# Tuning an antibody against chloroplast IF-1

The target is the S1-like domain of chloroplastic translation initiation factor IF-1 from Mesembryanthemum crystallinum.

Target sequence: GGSPSVQEQKWIHEGVITESLPNGMFWVKLDNCEDLVLGYISGRIRRSFIRVLPGDRVKIEVSRYDSTRGRITYRLR

Starting antibody Fv, with heavy (HC) and light (LC) chains each numbered sequentially: VH: QVQLVQSGAEVKKPGASVKVSCKASGYTSAVQLDNWVRQAPGQGLEWMGDIVPDFDSIQYDKKFQGRVTMTRDTSISTAYMELSRLRSDDTAVYYCARLLVSRGTRSVDAVWGQGTTVTVSS VL: DIQMTQSPSFLSASVGDRVTITCRASQGIGKGLAWYQQKPEKAPKRLIYAASTLDSGVPSRFSGSGSGTEFTLTISSLQPEDFATYYCQQETYDPATFGQGTKLEIK

Co-folded model of the target and the binder:
Amino acid sequence: GGSPSVQEQKWIHEGVITESLPNGMFWVKLDNCEDLVLGYISGRIRRSFIRVLPGDRVKIEVSRYDSTRGRITYRLR
Amino acid sequence: QVQLVQSGAEVKKPGASVKVSCKASGYTSAVQLDNWVRQAPGQGLEWMGDIVPDFDSIQYDKKFQGRVTMTRDTSISTAYMELSRLRSDDTAVYYCARLLVSRGTRSVDAVWGQGTTVTVSS
Amino acid sequence: DIQMTQSPSFLSASVGDRVTITCRASQGIGKGLAWYQQKPEKAPKRLIYAASTLDSGVPSRFSGSGSGTEFTLTISSLQPEDFATYYCQQETYDPATFGQGTKLEIK
């Protein structure tokens, strides 16, 4: 990018984990769309015994410019 | 179909560093992430760490604390693992293993490089 | 770290046999388990991930089952090309530890 230090615009979404994948990845169905988003859990969550399983609800940060993937930041319930 | 080709065998002295490369050939729109695994002669597999460039995430096994650096140059689809302050018990075959996550097909494919033999001896 | 223990460490069997290899985790890992096959001087090849999902191109005689702490790899009718060393790996927690391996030899 041309702009140094420009923070990426991100949206916080809620969704449901539909499938666990290797290396801390998951398929996530967002509440506001039919498509699945590839989610990745934060390193802190990944290294803890806090399990994120299919069926769990999560908060996920999704880039405004690439809505196909995002970072899972919080397990709701 | 993606193939991984690793750099050639290396012979190093204790205290040196080694940097192993792992270049993917073939096109994919899949999300790619790398695991690095090593295998000492006659021993089992040992996970060293992973790198997930799309999420700016790098994780290392604690036993390599301060000695390993994993990077990826996405412009040439090449991953690197550098191990410093080599010891004789770092003698092993080093593998890169890439996962390819395809959103369209929802598949997770695994591809392994051929391995790079690193020998550390005085 | 989660310890992964395979049994048996060594198995001798004949072509056509049904073979079962067991992997036990020191604590619960859900279904985050993969099975690998490795032949001498070759890179490992993943057969199964997520405990029971068969990789593309892997023959249907291979199957996996289990969750939590106990997992099995089954080969329903052993073929000559199946003689190899088999490893399990947990992928739920860091470090993603491997089992010690099971060497499967022809009887």
């Amino acid at each position: 990018g041309g702009s140094p230090s420009v923070q990426e615009q991100k949206w916080i979404h809620e969704g449901v984990i539909t499938e666990s994948l290797p290396n801390g990845m998951f398929w996530v169905k967002l509440d506001n769309c039919e498509d699945l988003v590839l989610g990745y859990i934060s390193g802190r969550i990944r290294r803890s015994f806090i399990r994120v399983l299919p069926g769990d609800r999560v908060k996920i940060e999704v880039s405004r410019y690439d809505s196909t993937r995002g970072r899972i930041t919080y397990r709701l319930r | 179909q993606v193939q991984l080709v690793q750099s050639g065998a290396e012979v190093k002295k204790p205290g040196a560093s080694v940097k192993v490369s792992c270049k993917a050939s073939g096109y994919t729109s899949a999300v790619q992430l790398d695991n690095w695994v090593r295998q000492a002669p006659g021993q089992g597999l040992e996970w060293m760490g992973d790198i997930v460039p799309d999420f700016d995430s790098i994780q290392y096994d604690k036993k390599f604390q301060g000695r390993v650096t994993m990077t990826r140059d996405t412009s040439i689809s090449t991953a690197y693992m550098e191990l410093s302050r080599l010891r004789s018990d770092d003698t092993a075959v080093y593998y890169c293993a890439r996962l390819l996550v395809s959103r369209g097909t929802r598949s997770v494919d695994a591809v392994w490089g051929q391995g790079t033999t690193v020998t550390v001896s005085s | 770290d989660i310890q992964m223990t395979q049994s048996p460490s060594f198995l001798s069997a004949s072509v056509g046999d049904r073979v079962t290899i067991t992997c036990r985790a020191s604590q619960g890992i859900g279904k985050g388990l993969a099975w690998y096959q490795q032949k001498p001087e070759k890179a490992p090849k993943r057969l199964i991930y997520a405990a029971s999902t068969l990789d593309s191109g892997v023959p249907s005689r291979f199957s996996g089952s289990g969750s939590g702490t106990e997992f099995t790899l089954t080969i329903s009718s052993l073929q000559p090309e199946d003689f190899a060393t088999y490893y399990c790996q947990q992928e739920t927690y860091d470090p993603a530890t491997f089992g010690q391996g099971t060497k499967l030899e022809i009887k």

All structures and binding effects described here are computed rather than measured.

## The heavy-chain loops around target W27 and L38

The first variant is HC R103V + HC R106L, and its predicted outcome is essentially no change in binding. Valine keeps the old arginine's contacts with target W27 and T68 and adds L38, while leucine still rests on target W27 and L36. This suggests the arginines serve mainly as nonpolar surface. The starting design remains the running best.

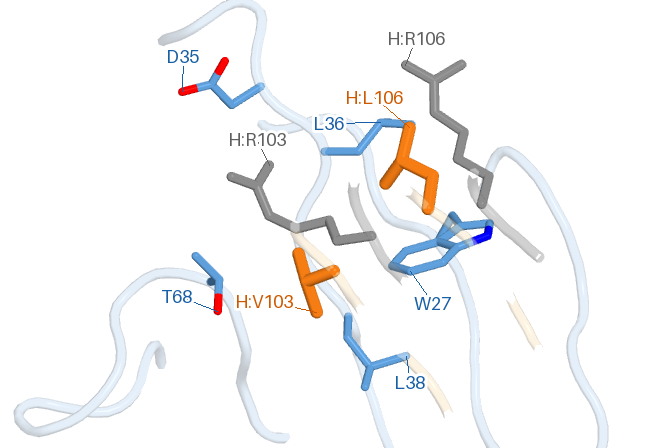
HC R103V + HC R106L beside target W27, L36, L38 and T68, with old side chains gray, new ones orange and target residues blue. Here and below, any dashes link polar atoms that lie close in one sampled model; the text counts only contacts that most of the models share.

Were the binder to take on HC V31W + HC L99T, modelled binding would stay about the same. Tryptophan reaches beyond target L38 to D66, T68 and R69, and threonine trades target P22 for M25 and a hydrogen bond to N23. HC L33 and HC D50 lose their hold on target N23, which may cancel those gains.

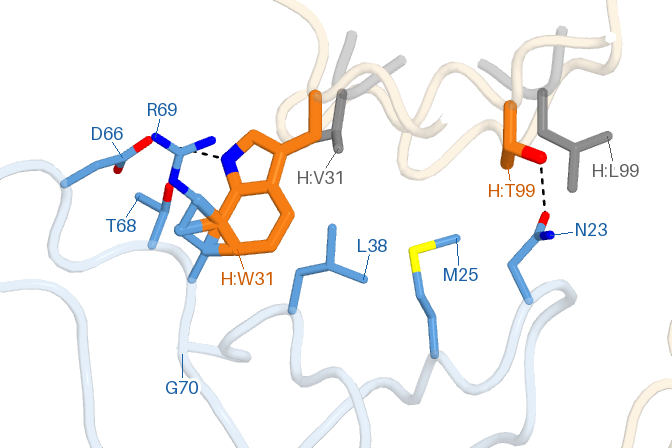
HC V31W + HC L99T with target N23, M25, L38, D66 and R69.

Once HC Q59W + HC R106I is in the sequence, predicted affinity is far lower. HC Q59 originally only grazes target G43, R46 and R47, while HC R106 lies against target W27 and L36. The variant cannot be placed reliably, so there are no new contacts to explain the drop.

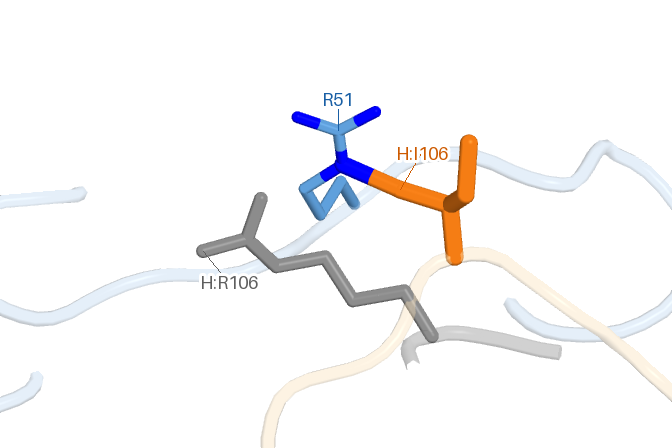
HC R106I with target R51, the old binder overlaid on the new pose.

The computed outcome of HC R106V + LC D94E is a large loss of binding. The mutations alter the packing on target W27 and L36 and a salt bridge to target R46, and again no dependable pose emerges. Valine and isoleucine both branch next to the backbone, which may suit HC 106 poorly, though neither is tested alone.

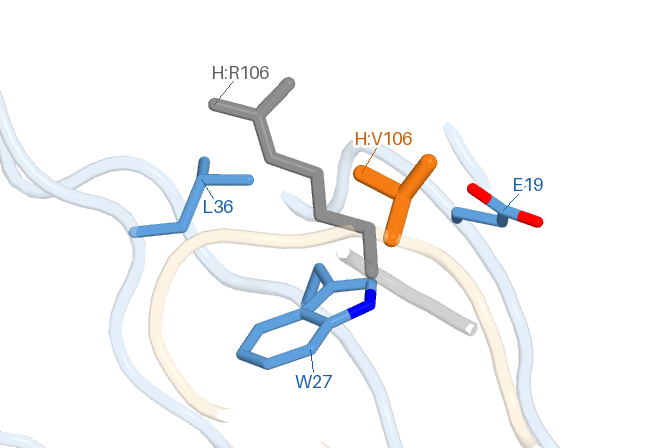
HC R106V near target E19, W27 and L36.

## Around target P22 and N23

With HC L33E + LC E91N, the predicted result would probably be weaker binding. Glutamate hydrogen-bonds to target N23 but gives up leucine's contact with M25, and asparagine touches target N23 as well as P22. HC N35 and HC D50 lose their hydrogen bonds to target N23, and HC D50 its salt bridge to target R46. An extra negative charge may disturb this polar cluster.

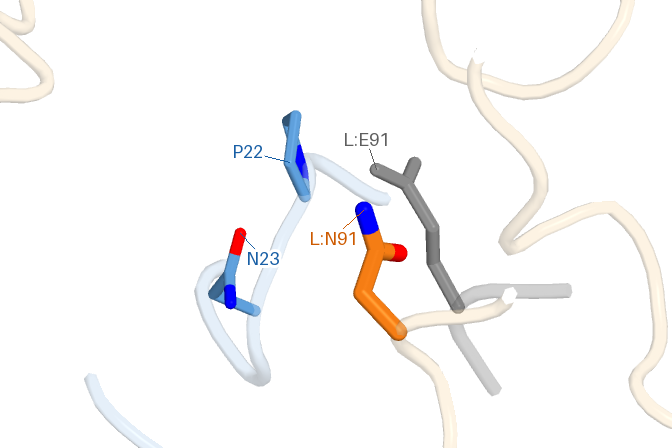
LC E91N beside target P22 and N23.

With HC L33E + HC R103P in place, affinity is expected to be far lower. The original residues cover target N23 and M25, and W27 and T68, respectively, but the new arrangement is too uncertain to read. Two losses now share HC L33E, making it a suspect.

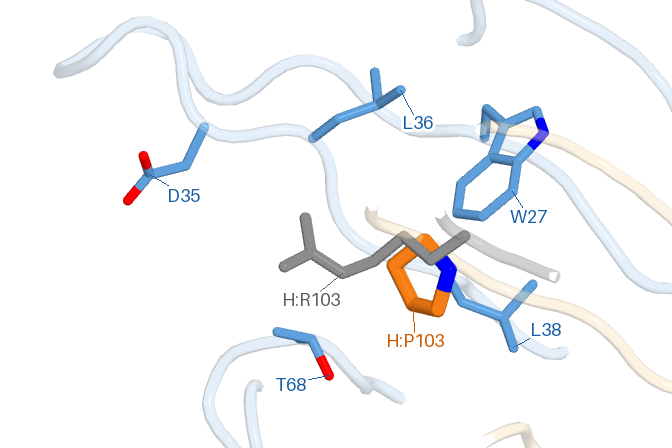
HC R103P among target W27, L36, L38 and T68.

The predicted outcome of HC L33N + LC A96Y is better engagement of the target. Asparagine only brushes target N23, giving up leucine's packing there and on M25. Tyrosine, however, reaches where alanine made no lasting contact, lying against target N23 and hydrogen-bonding to the G24 backbone. HC L99 and the LC E91 backbone also engage target N23, so a snugger enclosure of that residue may explain the gain. Both mutations enter the running best.

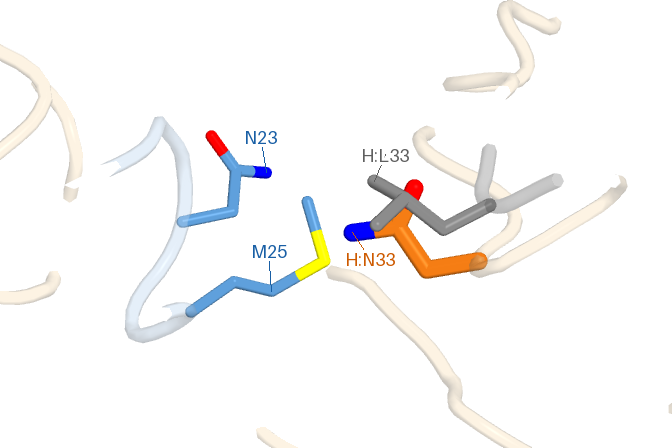
HC L33N beside target N23 and M25.

Adding HC Q32I + HC V108L would weaken modelled binding. Isoleucine swaps a glancing contact with target Y40 for packing on M25, while leucine covers target L21 and P22 as valine did. The binder shifts, separating HC N35 from target N23 and LC Y49 from target P22. The new nonpolar side chains may nudge it out of register.

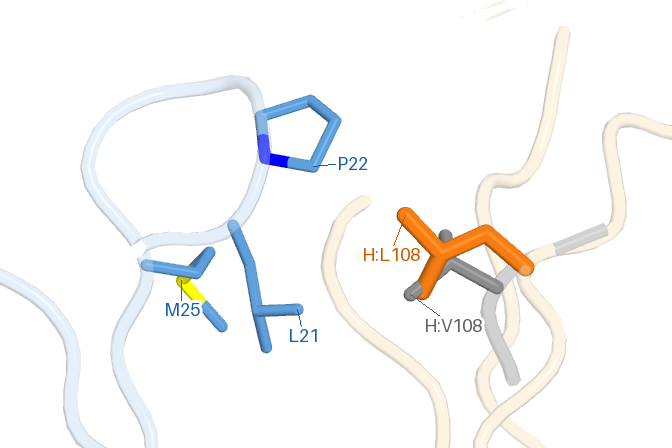
HC V108L against target L21, P22 and M25.

Once HC D50Y + LC E91Q is introduced, predicted affinity is about the same. Tyrosine replaces aspartate's hydrogen bond to target N23 with packing, and bonds to target Y40 and R46. Glutamine stays on target P22 but loses the backbone bond to N23. The pose moves, with gains and losses apparently balancing.

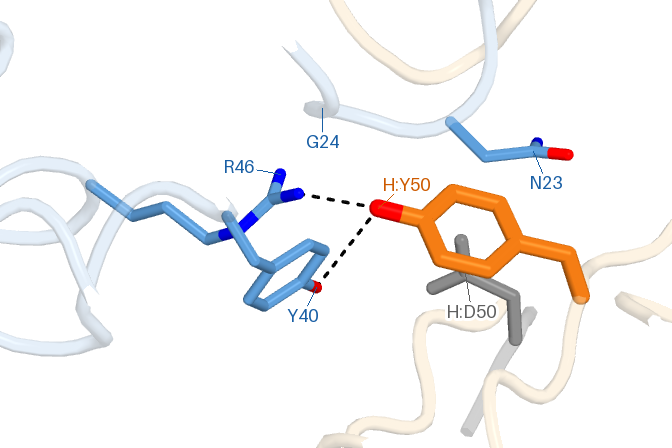
HC D50Y with target N23, G24, Y40 and R46.

The computed effect of HC S102D + LC E91N is a slight improvement in binding. Neither residue at HC 102 touches the target consistently, and asparagine keeps glutamate's packing on target P22 and backbone bond to N23. The contacts do not explain this small gain, but both mutations are carried forward.

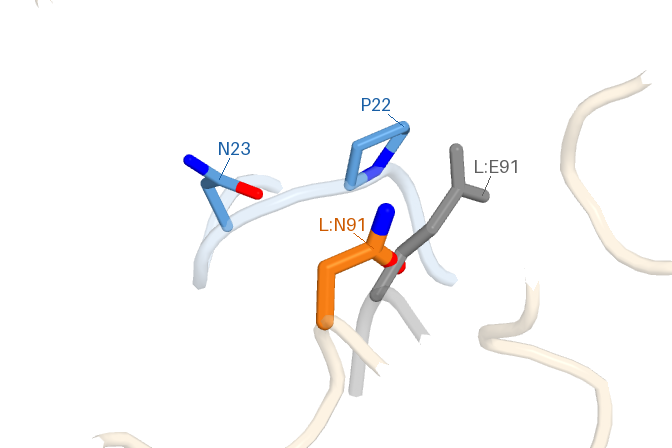
LC E91N next to target P22 and N23.

Were the running best to take on HC D50L + HC R106M, predicted binding would hardly change. Salt bridges to target R46 and E19 disappear, with leucine only skimming target N23. Methionine preserves the packing on target W27 and L36, which seems to matter more than charge there.

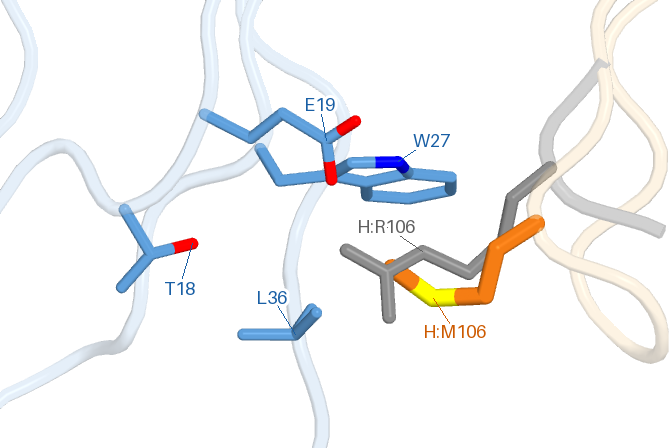
HC R106M near target E19, W27 and L36.

## The light chain's third loop and its heavy-chain partners

With LC N91V + LC Y96N in the sequence, modelled affinity is lower. Valine retains target P22 but loses the backbone bond to N23, and the small asparagine scarcely reaches the N23 surface that tyrosine covered. The binder also shifts, consistent with this loop helping to anchor it.

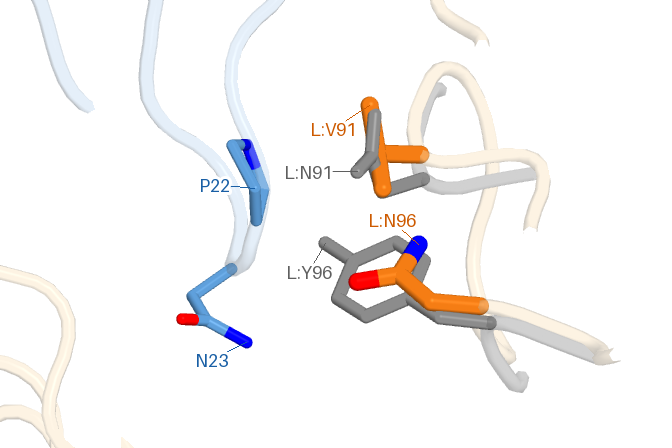
LC N91V + LC Y96N at target P22 and N23, the old binder overlaid on the new pose.

The predicted outcome of HC V108I + LC Y93E is a loss of binding. Isoleucine adds target M25 to valine's L21 and P22, and glutamate turns tyrosine's packing on target R51 into a salt bridge. However, HC V101 loses target M25 and L38, and HC N33 its bond to target N23. Both larger residues tried at HC 108 accompany losses, suggesting limited room.

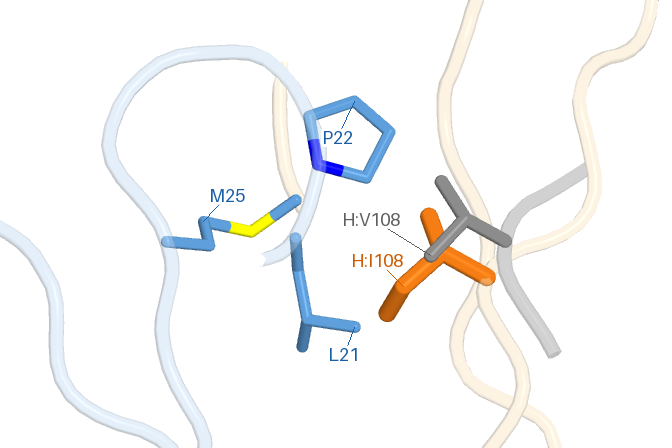
HC V108I against target L21, P22 and M25.

Taking on HC R103P + LC D94I would improve computed binding. Proline keeps target T68 and picks up L38, giving up arginine's contacts with W27 and the L36 backbone. Isoleucine drops the salt bridge to target R46 and finds no stable partner. Elsewhere, HC S29 and HC F55 gain backbone hydrogen bonds to target R69 and R71, and HC L99 settles on target P22.

Proline may stiffen its loop favorably, though the credit cannot be divided. Its earlier loss could then reflect HC L33E or the different background. Both mutations join the running best.

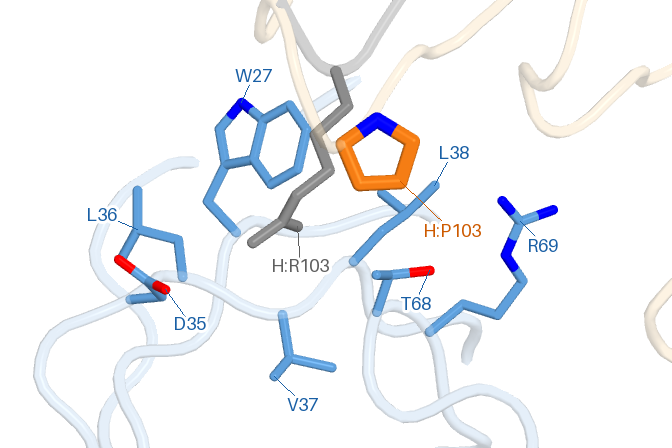
HC R103P with target W27, L36, L38, T68 and R69.

## The flank by target Y40, R46 and R69

Once HC V52L + LC P95G is present, expected affinity is lower. Leucine meets target Y40 as valine did, and LC 95 has no lasting contact either way. HC F55 loses its packing on target R69, and HC L99 on target P22 and M25. Extra bulk or a looser, glycine-containing loop could be acting indirectly.

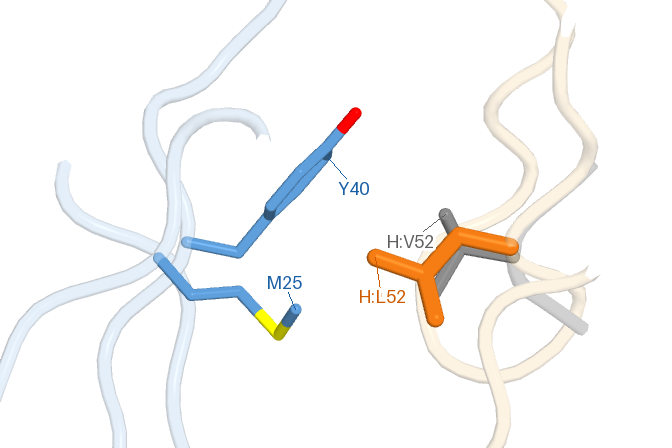
HC V52L beside target M25 and Y40.

The modelled outcome of HC V31D + HC D50H is a large loss of binding. Aspartate gives up valine's packing on target L38 and R69 for a backbone hydrogen bond with Y40, and histidine loses even a faint contact with target N23. HC N33 and HC N35 both release target N23, so lost packing and lost hydrogen bonds may each contribute.

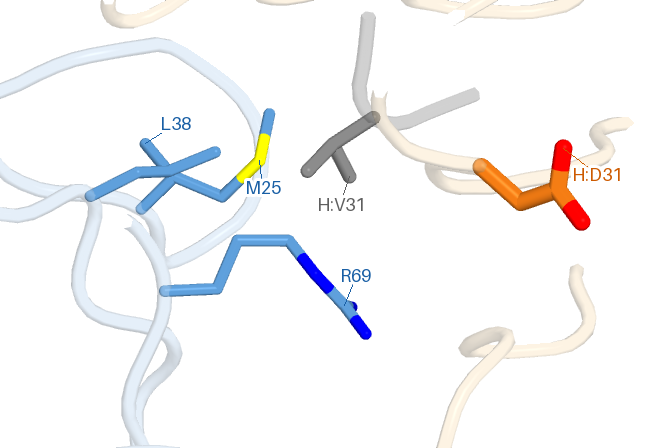
HC V31D near target M25, L38 and R69.

Were HC N35Y + HC D50V added, predicted binding would be far weaker. In the running best, HC N35 hydrogen-bonds to target N23, which HC D50 only grazes. The variant yields no trustworthy pose, but a bulky ring at HC 35 could plausibly break that bond and crowd the site.

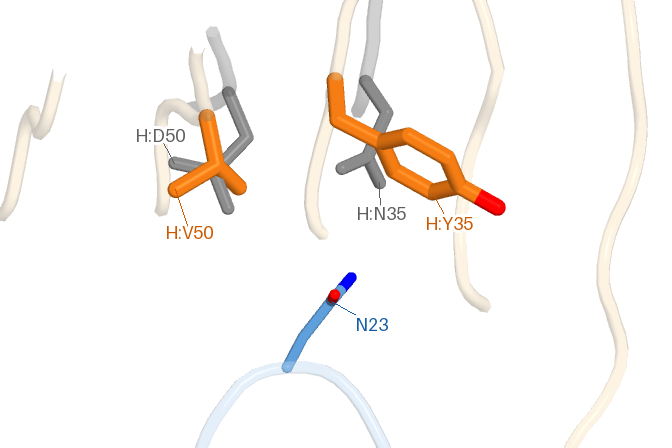
HC N35Y + HC D50V around target N23.

With HC F55Y + HC R106Y in place, computed affinity is roughly unchanged. HC Y55 still lies on target Y40, G70 and R71, losing R69 and exchanging a hydrogen bond with R71 for one to the G70 backbone. HC Y106 covers target W27 and L36 like arginine. Both seem to do much the same job as before.

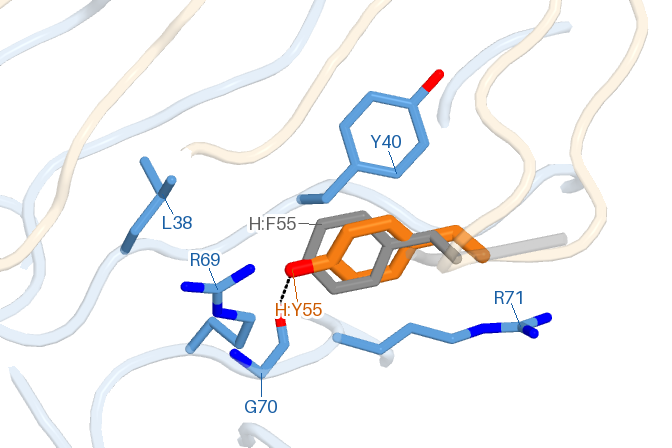
HC F55Y among target Y40, R69, G70 and R71.

The predicted outcome of LC N91V + LC I94E is no real change in binding. Valine keeps both the packing on target P22 and the backbone bond to N23. Glutamate restores a salt bridge to target R46, while HC L99 loses target P22 and M25. Valine's tolerance here points to LC Y96N as the likelier cause of their earlier joint loss.

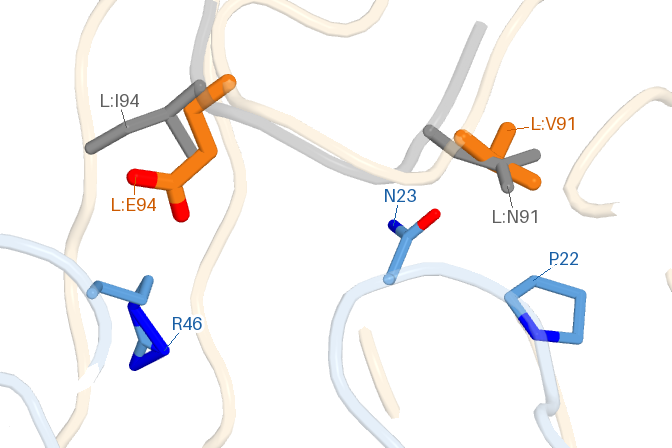
LC N91V + LC I94E with target P22, N23 and R46.

## The interface as a whole

The overall best carries HC L33N + HC S102D + HC R103P and LC E91N + LC D94I + LC A96Y, and is predicted to bind far better than the start.

Its sequence: VH: QVQLVQSGAEVKKPGASVKVSCKASGYTSAVQNDNWVRQAPGQGLEWMGDIVPDFDSIQYDKKFQGRVTMTRDTSISTAYMELSRLRSDDTAVYYCARLLVDPGTRSVDAVWGQGTTVTVSS VL: DIQMTQSPSFLSASVGDRVTITCRASQGIGKGLAWYQQKPEKAPKRLIYAASTLDSGVPSRFSGSGSGTEFTLTISSLQPEDFATYYCQQNTYIPYTFGQGTKLEIK

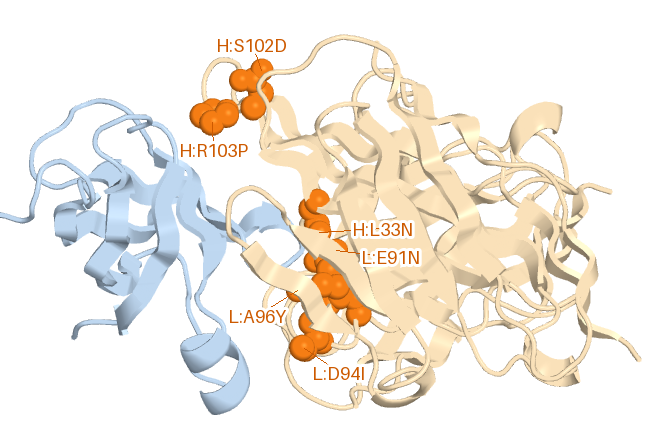
The final complex, with the target pale blue, the binder pale orange and side chains that differ from the start as orange spheres.

The predictions favor a close enclosure of target P22 and N23. That means small hydrogen-bonding residues at HC 33 and HC 35, packing from HC L99 and LC Y49, a backbone bond from LC 91, and an aromatic LC Y96 that also bonds to target R46.

Across target M25, W27, L36 and L38, they favor nonpolar surface: compact HC V31, HC V101 and HC P103, plus a longer side chain at HC 106, where charge appears optional. Target Y40 and the R69 to R71 stretch suit an aromatic ring at HC 55, supported by HC V52, a hydrogen bond from HC S57 and a salt bridge from HC D54.

Because mutations come in pairs, the cautions are inferences. The predictions argue against acidic residues at HC 31 or HC 33, extra bulk at HC 35, HC 52, HC 59 or HC 108, valine or isoleucine at HC 106, glycine at LC 95 and a small residue at LC 96. They favor preserving the fit around target N23 over adding salt bridges to target R46 or R51.